# Mutating a minibinder against an AsnC family regulator

The target is an AsnC family transcriptional regulator from Actinomycetes.

Target sequence: MPVDALDAKILRLLLDQPRTSVREYARVLGVARGTVQARIDRLERDGVITAYGPRLSAAALGHPLLAFVHIEVTQGHLEEVADALAEVPQIIEAFSTTGGGDLLTRVVARDAAHLEDVIQRLISLPGVVRTRTEMALRERVAHRMLPLVETVGGTDTSAGTSSGASAGSGAGKAR

Starting binder sequence: MNFADLDEEELREEMEKKTDKYEKWLVELKKALEKNDKEEAKKLREKIREIFREMLDIHLLLKEKNQ

In silico complex, binder last:
């Protein structure tokens, strides 16, 4: 189950060059194609790889306004409210949090009027007590997984790692 | 009020005040809707729309200062 150094290199290629082939990955890594395929199959089976697809820009999809909406929920209504959130396309991510069983949502909108419409839809849901909206100012770190992959592949157990250990660049090895 | 004359700390303070009021009015709106009080709901929606416009104005000024 642990991701090893070869797995991490395969994940890097999948993230950086998603539109190339397993054959090309094997060539770049200097390993057999069957080895790469078997590792990919295991990473999928183990849930390390959860999906394939492009990353998309909400802004480029005409939804440049980003807000975080905290939702306070009546005791016993969390599942009902969470199910209702799944029906709102503008909510692109939501979590229940430890602060009293409340929800934290990531909301995208075309403009202020659209964002207000979403917020009013949320407050109108049965079980929602209140909401608090924080509008995003500047994205400081974009969503990304590659630096994390580098930290878990930092123990060199694969044949693909060069002798340049003194200059290791894995996110977990880099300070 | 002309928010463009405010510095960043003053803008953040104004945003916090307006966000608090917006949150409160949304709670009152939900209560009005649950009671089928259409007149109160209409009044609250007008207030909510106006304060949200002000919040957006402040937001845009803060975004400029955080470029």
């Amino acid at each position: 189950m642990p991701v090893d150094a070869l797995d991490a290199k395969i994940l890097r290629l999948l993230l950086d060059q998603p539109r190339t082939s397993v054959r090309e990955y094997a060539r770049v890594l200097g390993v057999a194609r069957g080895t790469v395929q078997a590792r990919i199959d295991r990473l999928e089976r183990d849930g390390v790889i959860t999906a394939y697809g492009p990353r998309l820009s909400a802004a480029a999809l005409g939804h440049p306004l980003l807000a975080f909406v905290h939702i306070e929920v009546t005791q016993g209504h969390l599942e009902e409210v969470a199910d209702a959130l799944a029906e709102v396309p503008q909510i692109i991510e939501a979590f229940s949090t430890t602060g009293g069983g409340d929800l934290l949502t990531r909301v995208v909108a075309r403009d202020a009027a659209h964002l207000e419409d979403v917020i009013q839809r949320l407050i109108s849901l049965p079980g929602v007590v209140r909401t608090r909206t924080e509008m995003a100012l500047r994205e400081r770190v974009a969503h990304r997984m590659l630096p994390l992959v580098e930290t878990v592949g930092g123990t060199d157990t694969s044949a693909g790692t060069s002798s340049g250990a003194s200059a290791g660049s894995g996110a977990g090895k880099a300070r | 009020m002309n928010f463009a004359d405010l510095d960043e700390e003053e803008l953040r303070e104004e945003m916090e005040k307006k966000t608090d009021k917006y949150e409160k009015w949304l709670v009152e709106l939900k209560k009005a809707l649950e009671k089928n009080d259409k007149e109160e709901a209409k009044k609250l929606r007008e207030k909510i729309r106006e304060i949200f416009r002000e919040m957006l104005d402040i937001h845009l000024l803060l975004k400029e200062k955080n470029q």

All structures and effects on binding described here are computed, not measured in an experiment.

1. Put simply, Y22F/K30R is predicted to make the binder stick less tightly than the starting design, which remains the baseline. Originally, binder Y22 lies against target I119, while binder K30 hydrogen-bonds to the target backbone at I123 and L125. The mutant cannot be placed reliably, so either the lost hydroxyl or the bulkier arginine could be responsible.

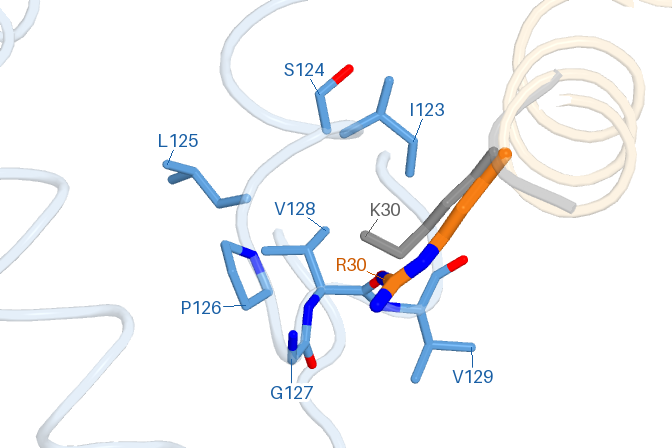
Binder K30R near target I123 through V129, with the old side chain gray, the new one orange and target residues blue. Dashes in these pictures mark polar contacts in a single prediction; the text follows the consensus of the predictions, so the two can differ.

2. The binder is changed by E23S, and predicted binding improves. Glutamate forms salt bridges with target R130 and R132, whereas serine hydrogen-bonds to the backbone of T131 between them. Binder K30 also gains a bond to the backbone of target V128, suggesting that the shorter side chain lets the first helix settle closer. E23S joins the baseline.

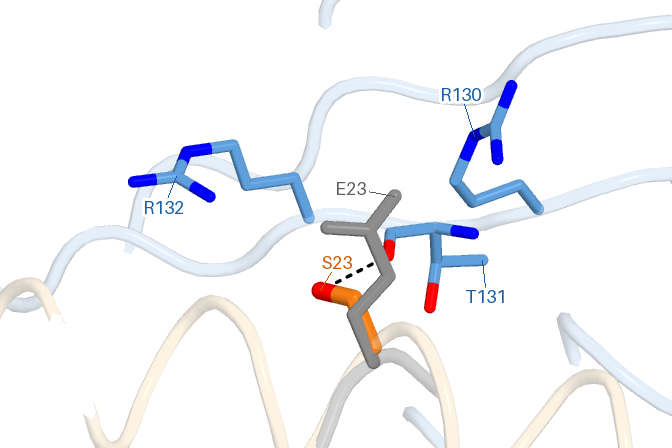
Binder E23S with target R130, T131 and R132.

3. When L26Y/N66Q is modeled, the complex is greatly destabilized. In the baseline, binder L26 rests on target I123, and binder N66, on the second helix, hydrogen-bonds to target R140. No dependable arrangement emerges for the mutant. Tyrosine may crowd the leucine's site, but this step cannot separate the mutations, and both are dropped.

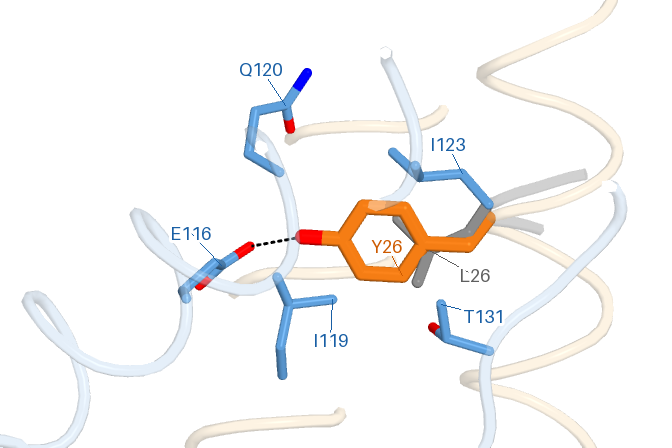
Binder L26Y with target I119, Q120, I123 and nearby residues.

4. With K30Q, the binder is expected to grip the target far worse. Lysine bonds to the target backbone at I123, L125 and V128, where a helix gives way to a loop; the glutamine variant has no trustworthy placement. A shorter, neutral amide probably cannot replace a charged amine among exposed carbonyl oxygens. K30 stays.

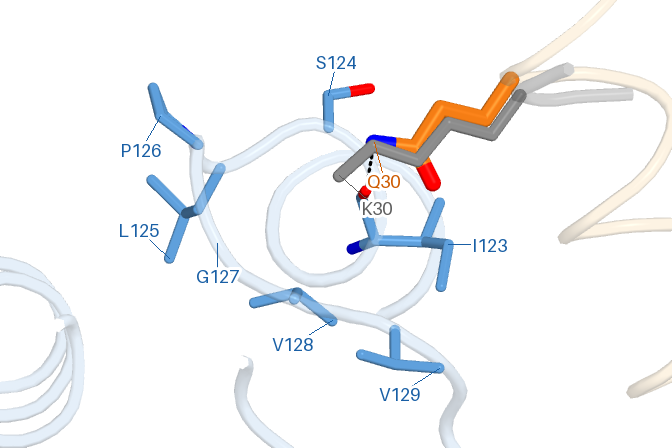
Binder K30Q beside target I123 through V129.

5. R12Y/L62G likely gives a far poorer binder than the baseline, by prediction. Binder L62 leans on target L137, which binder R12 only grazes, and the mutant's position is uncertain. Glycine removes a hydrophobic side chain and tends to loosen helices, a plausible cause, although the tyrosine may contribute. Neither is kept.

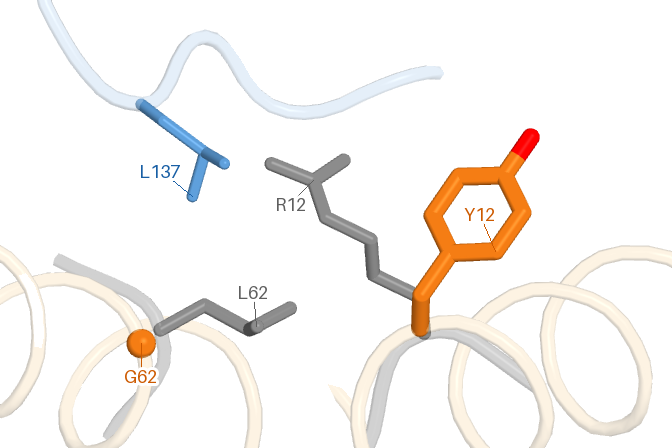
Binder L62G and R12Y with target L137.

6. L56Y is predicted to make the binder stick more tightly. At this second-helix position, leucine contacts target A112; tyrosine keeps that contact and also reaches target L65. The larger ring appears to cover more nonpolar surface, and Y56 enters the baseline.

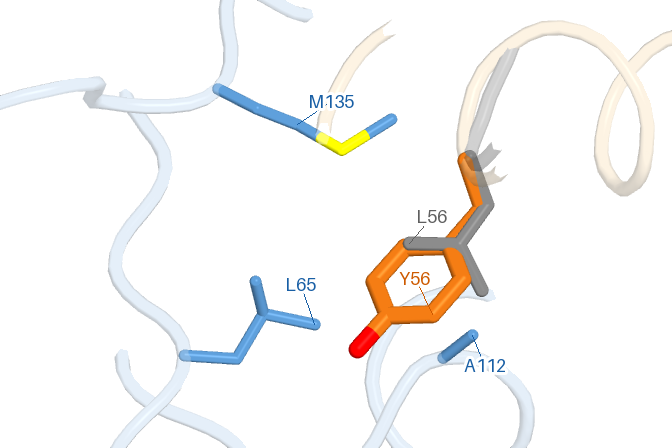
Binder L56Y with target L65, A112 and M135.

7. The binder is changed by N66Q, with essentially no net effect on computed binding. Glutamine retains the hydrogen bond to target R140, lies against target L137 and R138, and adds a backbone hydrogen bond with R138. These extra contacts bring no evident benefit, so N66 stays. The result also points toward L26Y as the problem in step 3.

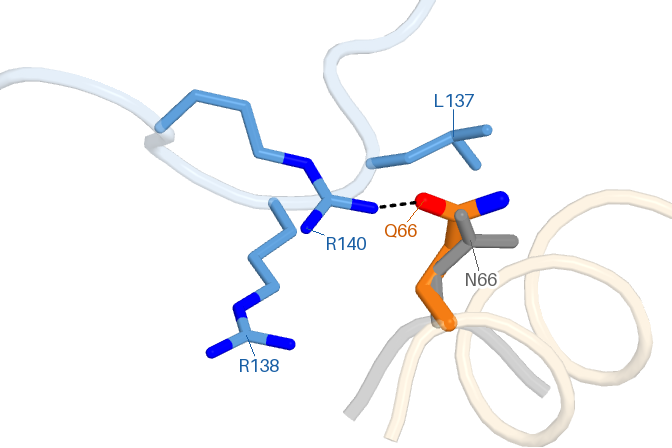
Binder N66Q with target L137, R138 and R140.

8. When K21M is modeled, the complex is essentially unaffected. Neither lysine nor methionine at this first-helix position makes lasting contact with the target, which probably explains why removing the charge matters little. The baseline is unchanged.

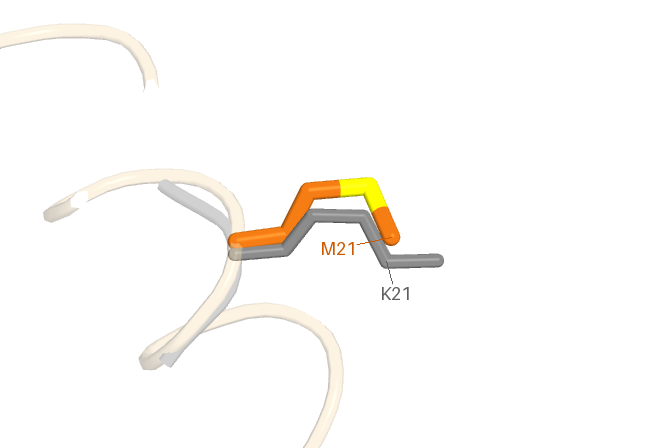
Binder K21M, with no target residue close enough to be drawn.

9. With K24D/L29F, the binder is predicted to grip better. Binder K24 has no stable partner on the target, but aspartate forms a salt bridge with target R130. Binder position 29 only brushes target Q120, before and after. The charge reversal is the more apparent explanation, though it is not tested alone, and both mutations are carried forward.

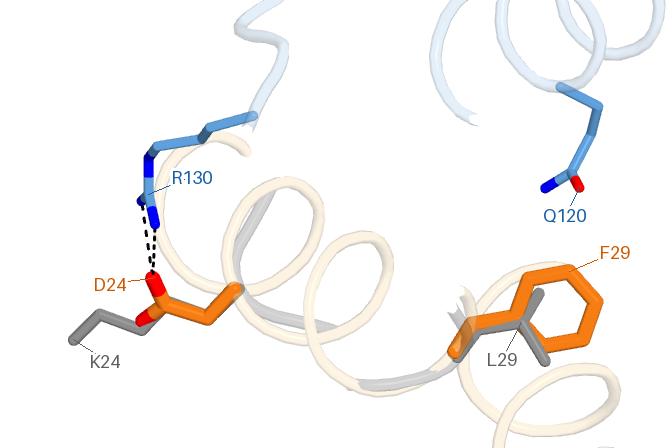
Binder L29F and K24D with target Q120 and R130.

10. S23N/F52P is expected to give a much poorer binder than the baseline. It replaces the serine bonded to target T131 and a phenylalanine nestled among target A112, L115, E116, I119 and M135. The mutant yields no reliable complex. Proline could both vacate that patch and distort the second helix, while asparagine's share is unknown. Both are discarded.

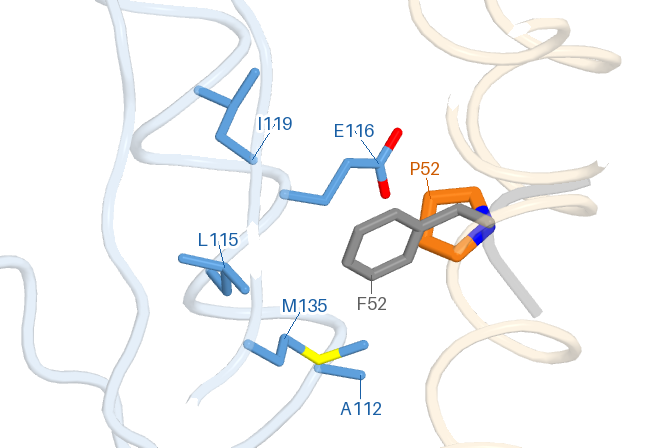
Binder F52P with target A112, L115, E116, I119 and M135.

11. Put simply, R12I/H59F leaves the modeled binder sticking about as before. Binder position 12 loses its faint contact with target L137. At binder position 59, phenylalanine keeps histidine's contacts with target M135 and L137 and adds target L65. The effects may cancel or may both be small, and the baseline stands.

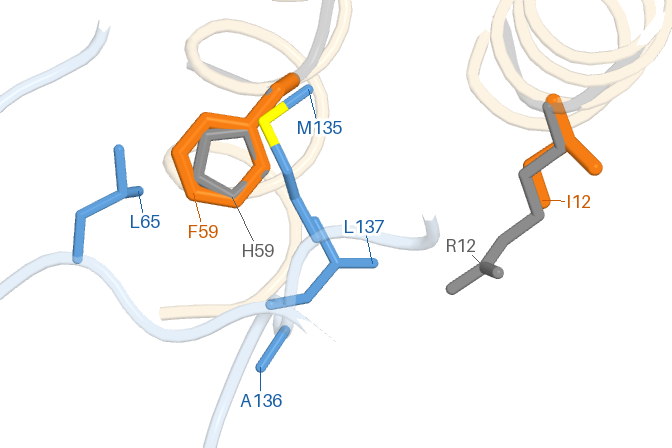
Binder H59F and R12I with target L65, M135, A136 and L137.

12. The binder is changed by V27W/R49N, and predicted binding is impaired. Valine sits against target R130, whereas tryptophan meets target V129 instead. Binder position 49 stays marginal, skimming target E116 and now Q120, and binder R45 gains a hydrogen bond to Q120. Losing the valine's fit may outweigh that gain, although R49N could also matter. Neither mutation is retained.

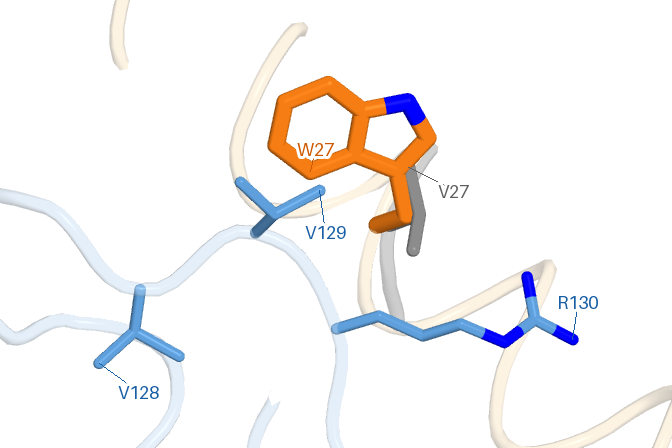
Binder V27W with target V128, V129 and R130.

13. When E16Q/V27L is modeled, the complex is destabilized. Glutamine loses the salt bridge from binder E16 to target R132, and leucine trades valine's packing against target R130 for glancing contacts with V129 and R130. Either loss could explain the result, and the baseline holds.

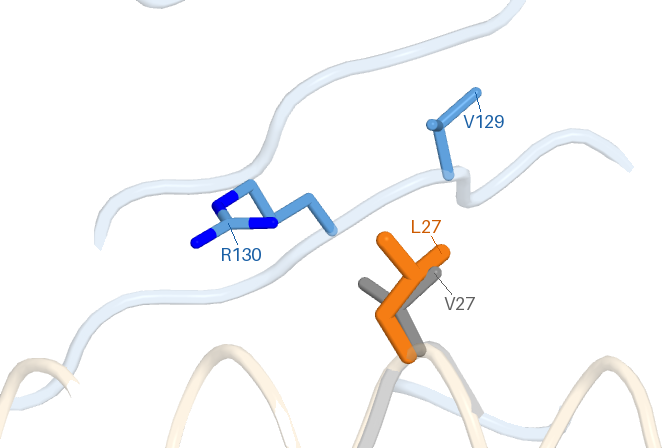
Binder V27L with target V129 and R130.

14. With T19S/K30L, the computed grip is far worse. Binder position 19 exchanges packing against target R132 for a hydrogen bond to the backbone of target T133. Leucine cannot make lysine's hydrogen bonds and scarcely reaches target I123 and V128. Given step 4, losing K30 is the likelier cause. Both mutations are dropped.

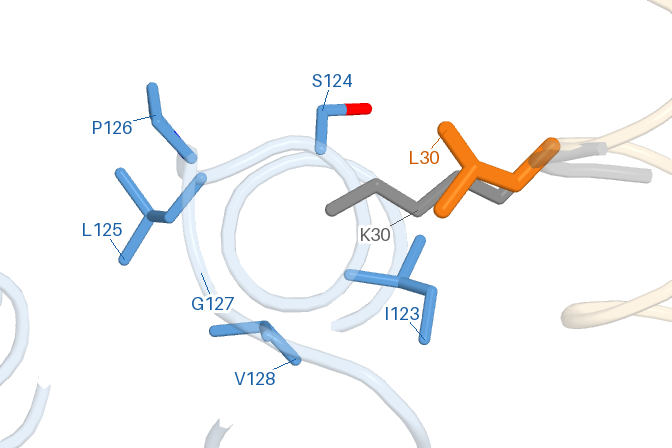
Binder K30L beside target I123 through V128.

15. I48A/H59F is predicted to give a better binder than the baseline. Binder F59 again adds target L65 to its contacts, while alanine gives up isoleucine's light touch on target Q120. Elsewhere, binder F29, L33 and R45 come to rest on target I123, S124 and Q120, respectively. Since H59F brings no gain alongside R12I in step 11, the smaller alanine may allow closer seating, alone or together with F59. Both are adopted.

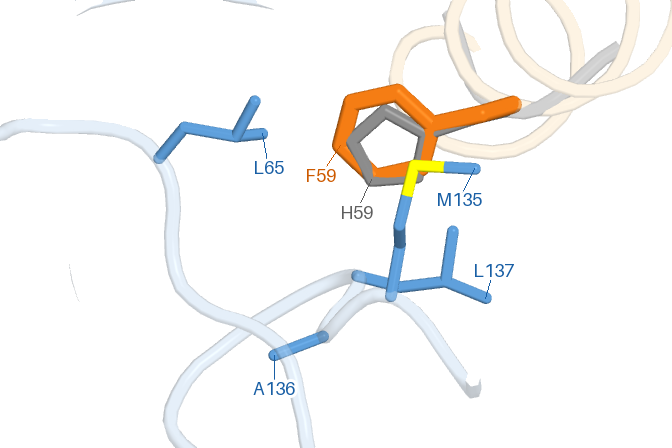
Binder H59F with target L65, M135, A136 and L137.

16. F52N is predicted to make the binder stick far less tightly. Phenylalanine presses against target A112, L115, E116 and I119, whereas asparagine only grazes A112 and E116. A small polar side chain apparently cannot fill this largely hydrophobic site, so losing the ring may also account for step 10. F52 stays.

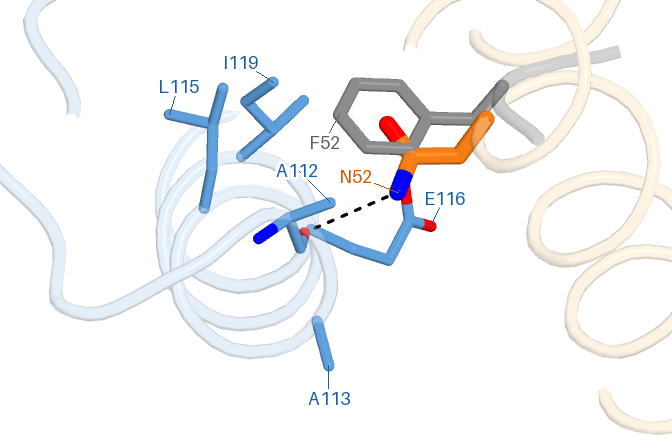
Binder F52N with target A112, A113, L115, E116 and I119.

The best design comes from step 15. It carries E23S/K24D/L29F/I48A/L56Y/H59F and is predicted to bind far better than the starting binder.

Final binder sequence: MNFADLDEEELREEMEKKTDKYSDWLVEFKKALEKNDKEEAKKLREKAREIFREMYDIFLLLKEKNQ

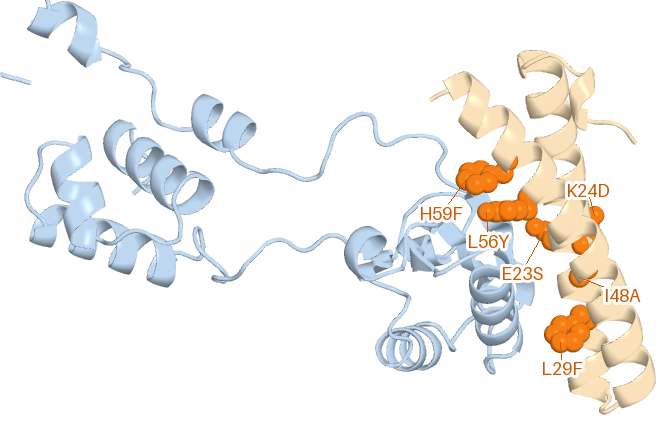
The final complex, with the target pale blue, the binder pale orange and side chains that differ from the start as orange spheres.

Against this target, the predictions favor two anchors, each supported by a single mutation. One is lysine at binder position 30, bonding to the target backbone at I123, L125 and V128. The other is phenylalanine at binder position 52, against the target helix from A112 to I119. Nearby, binder Y56 extends the nonpolar contact to target L65, as does binder F59, whose separate benefit is unproven.

Along the target strand from R130 to R132, the favored binder places a small hydrogen-bonding serine at 23 and acidic residues at 16, 20 and 24 to meet the arginines. Alanine at binder position 48 may help the surfaces close together.

Above all, the predictions argue against replacing binder K30 or F52. On the weaker evidence of paired mutations, they also discourage larger side chains at binder positions 26 and 27, removing the charge at 16, and putting glycine or proline at contact positions in the second helix.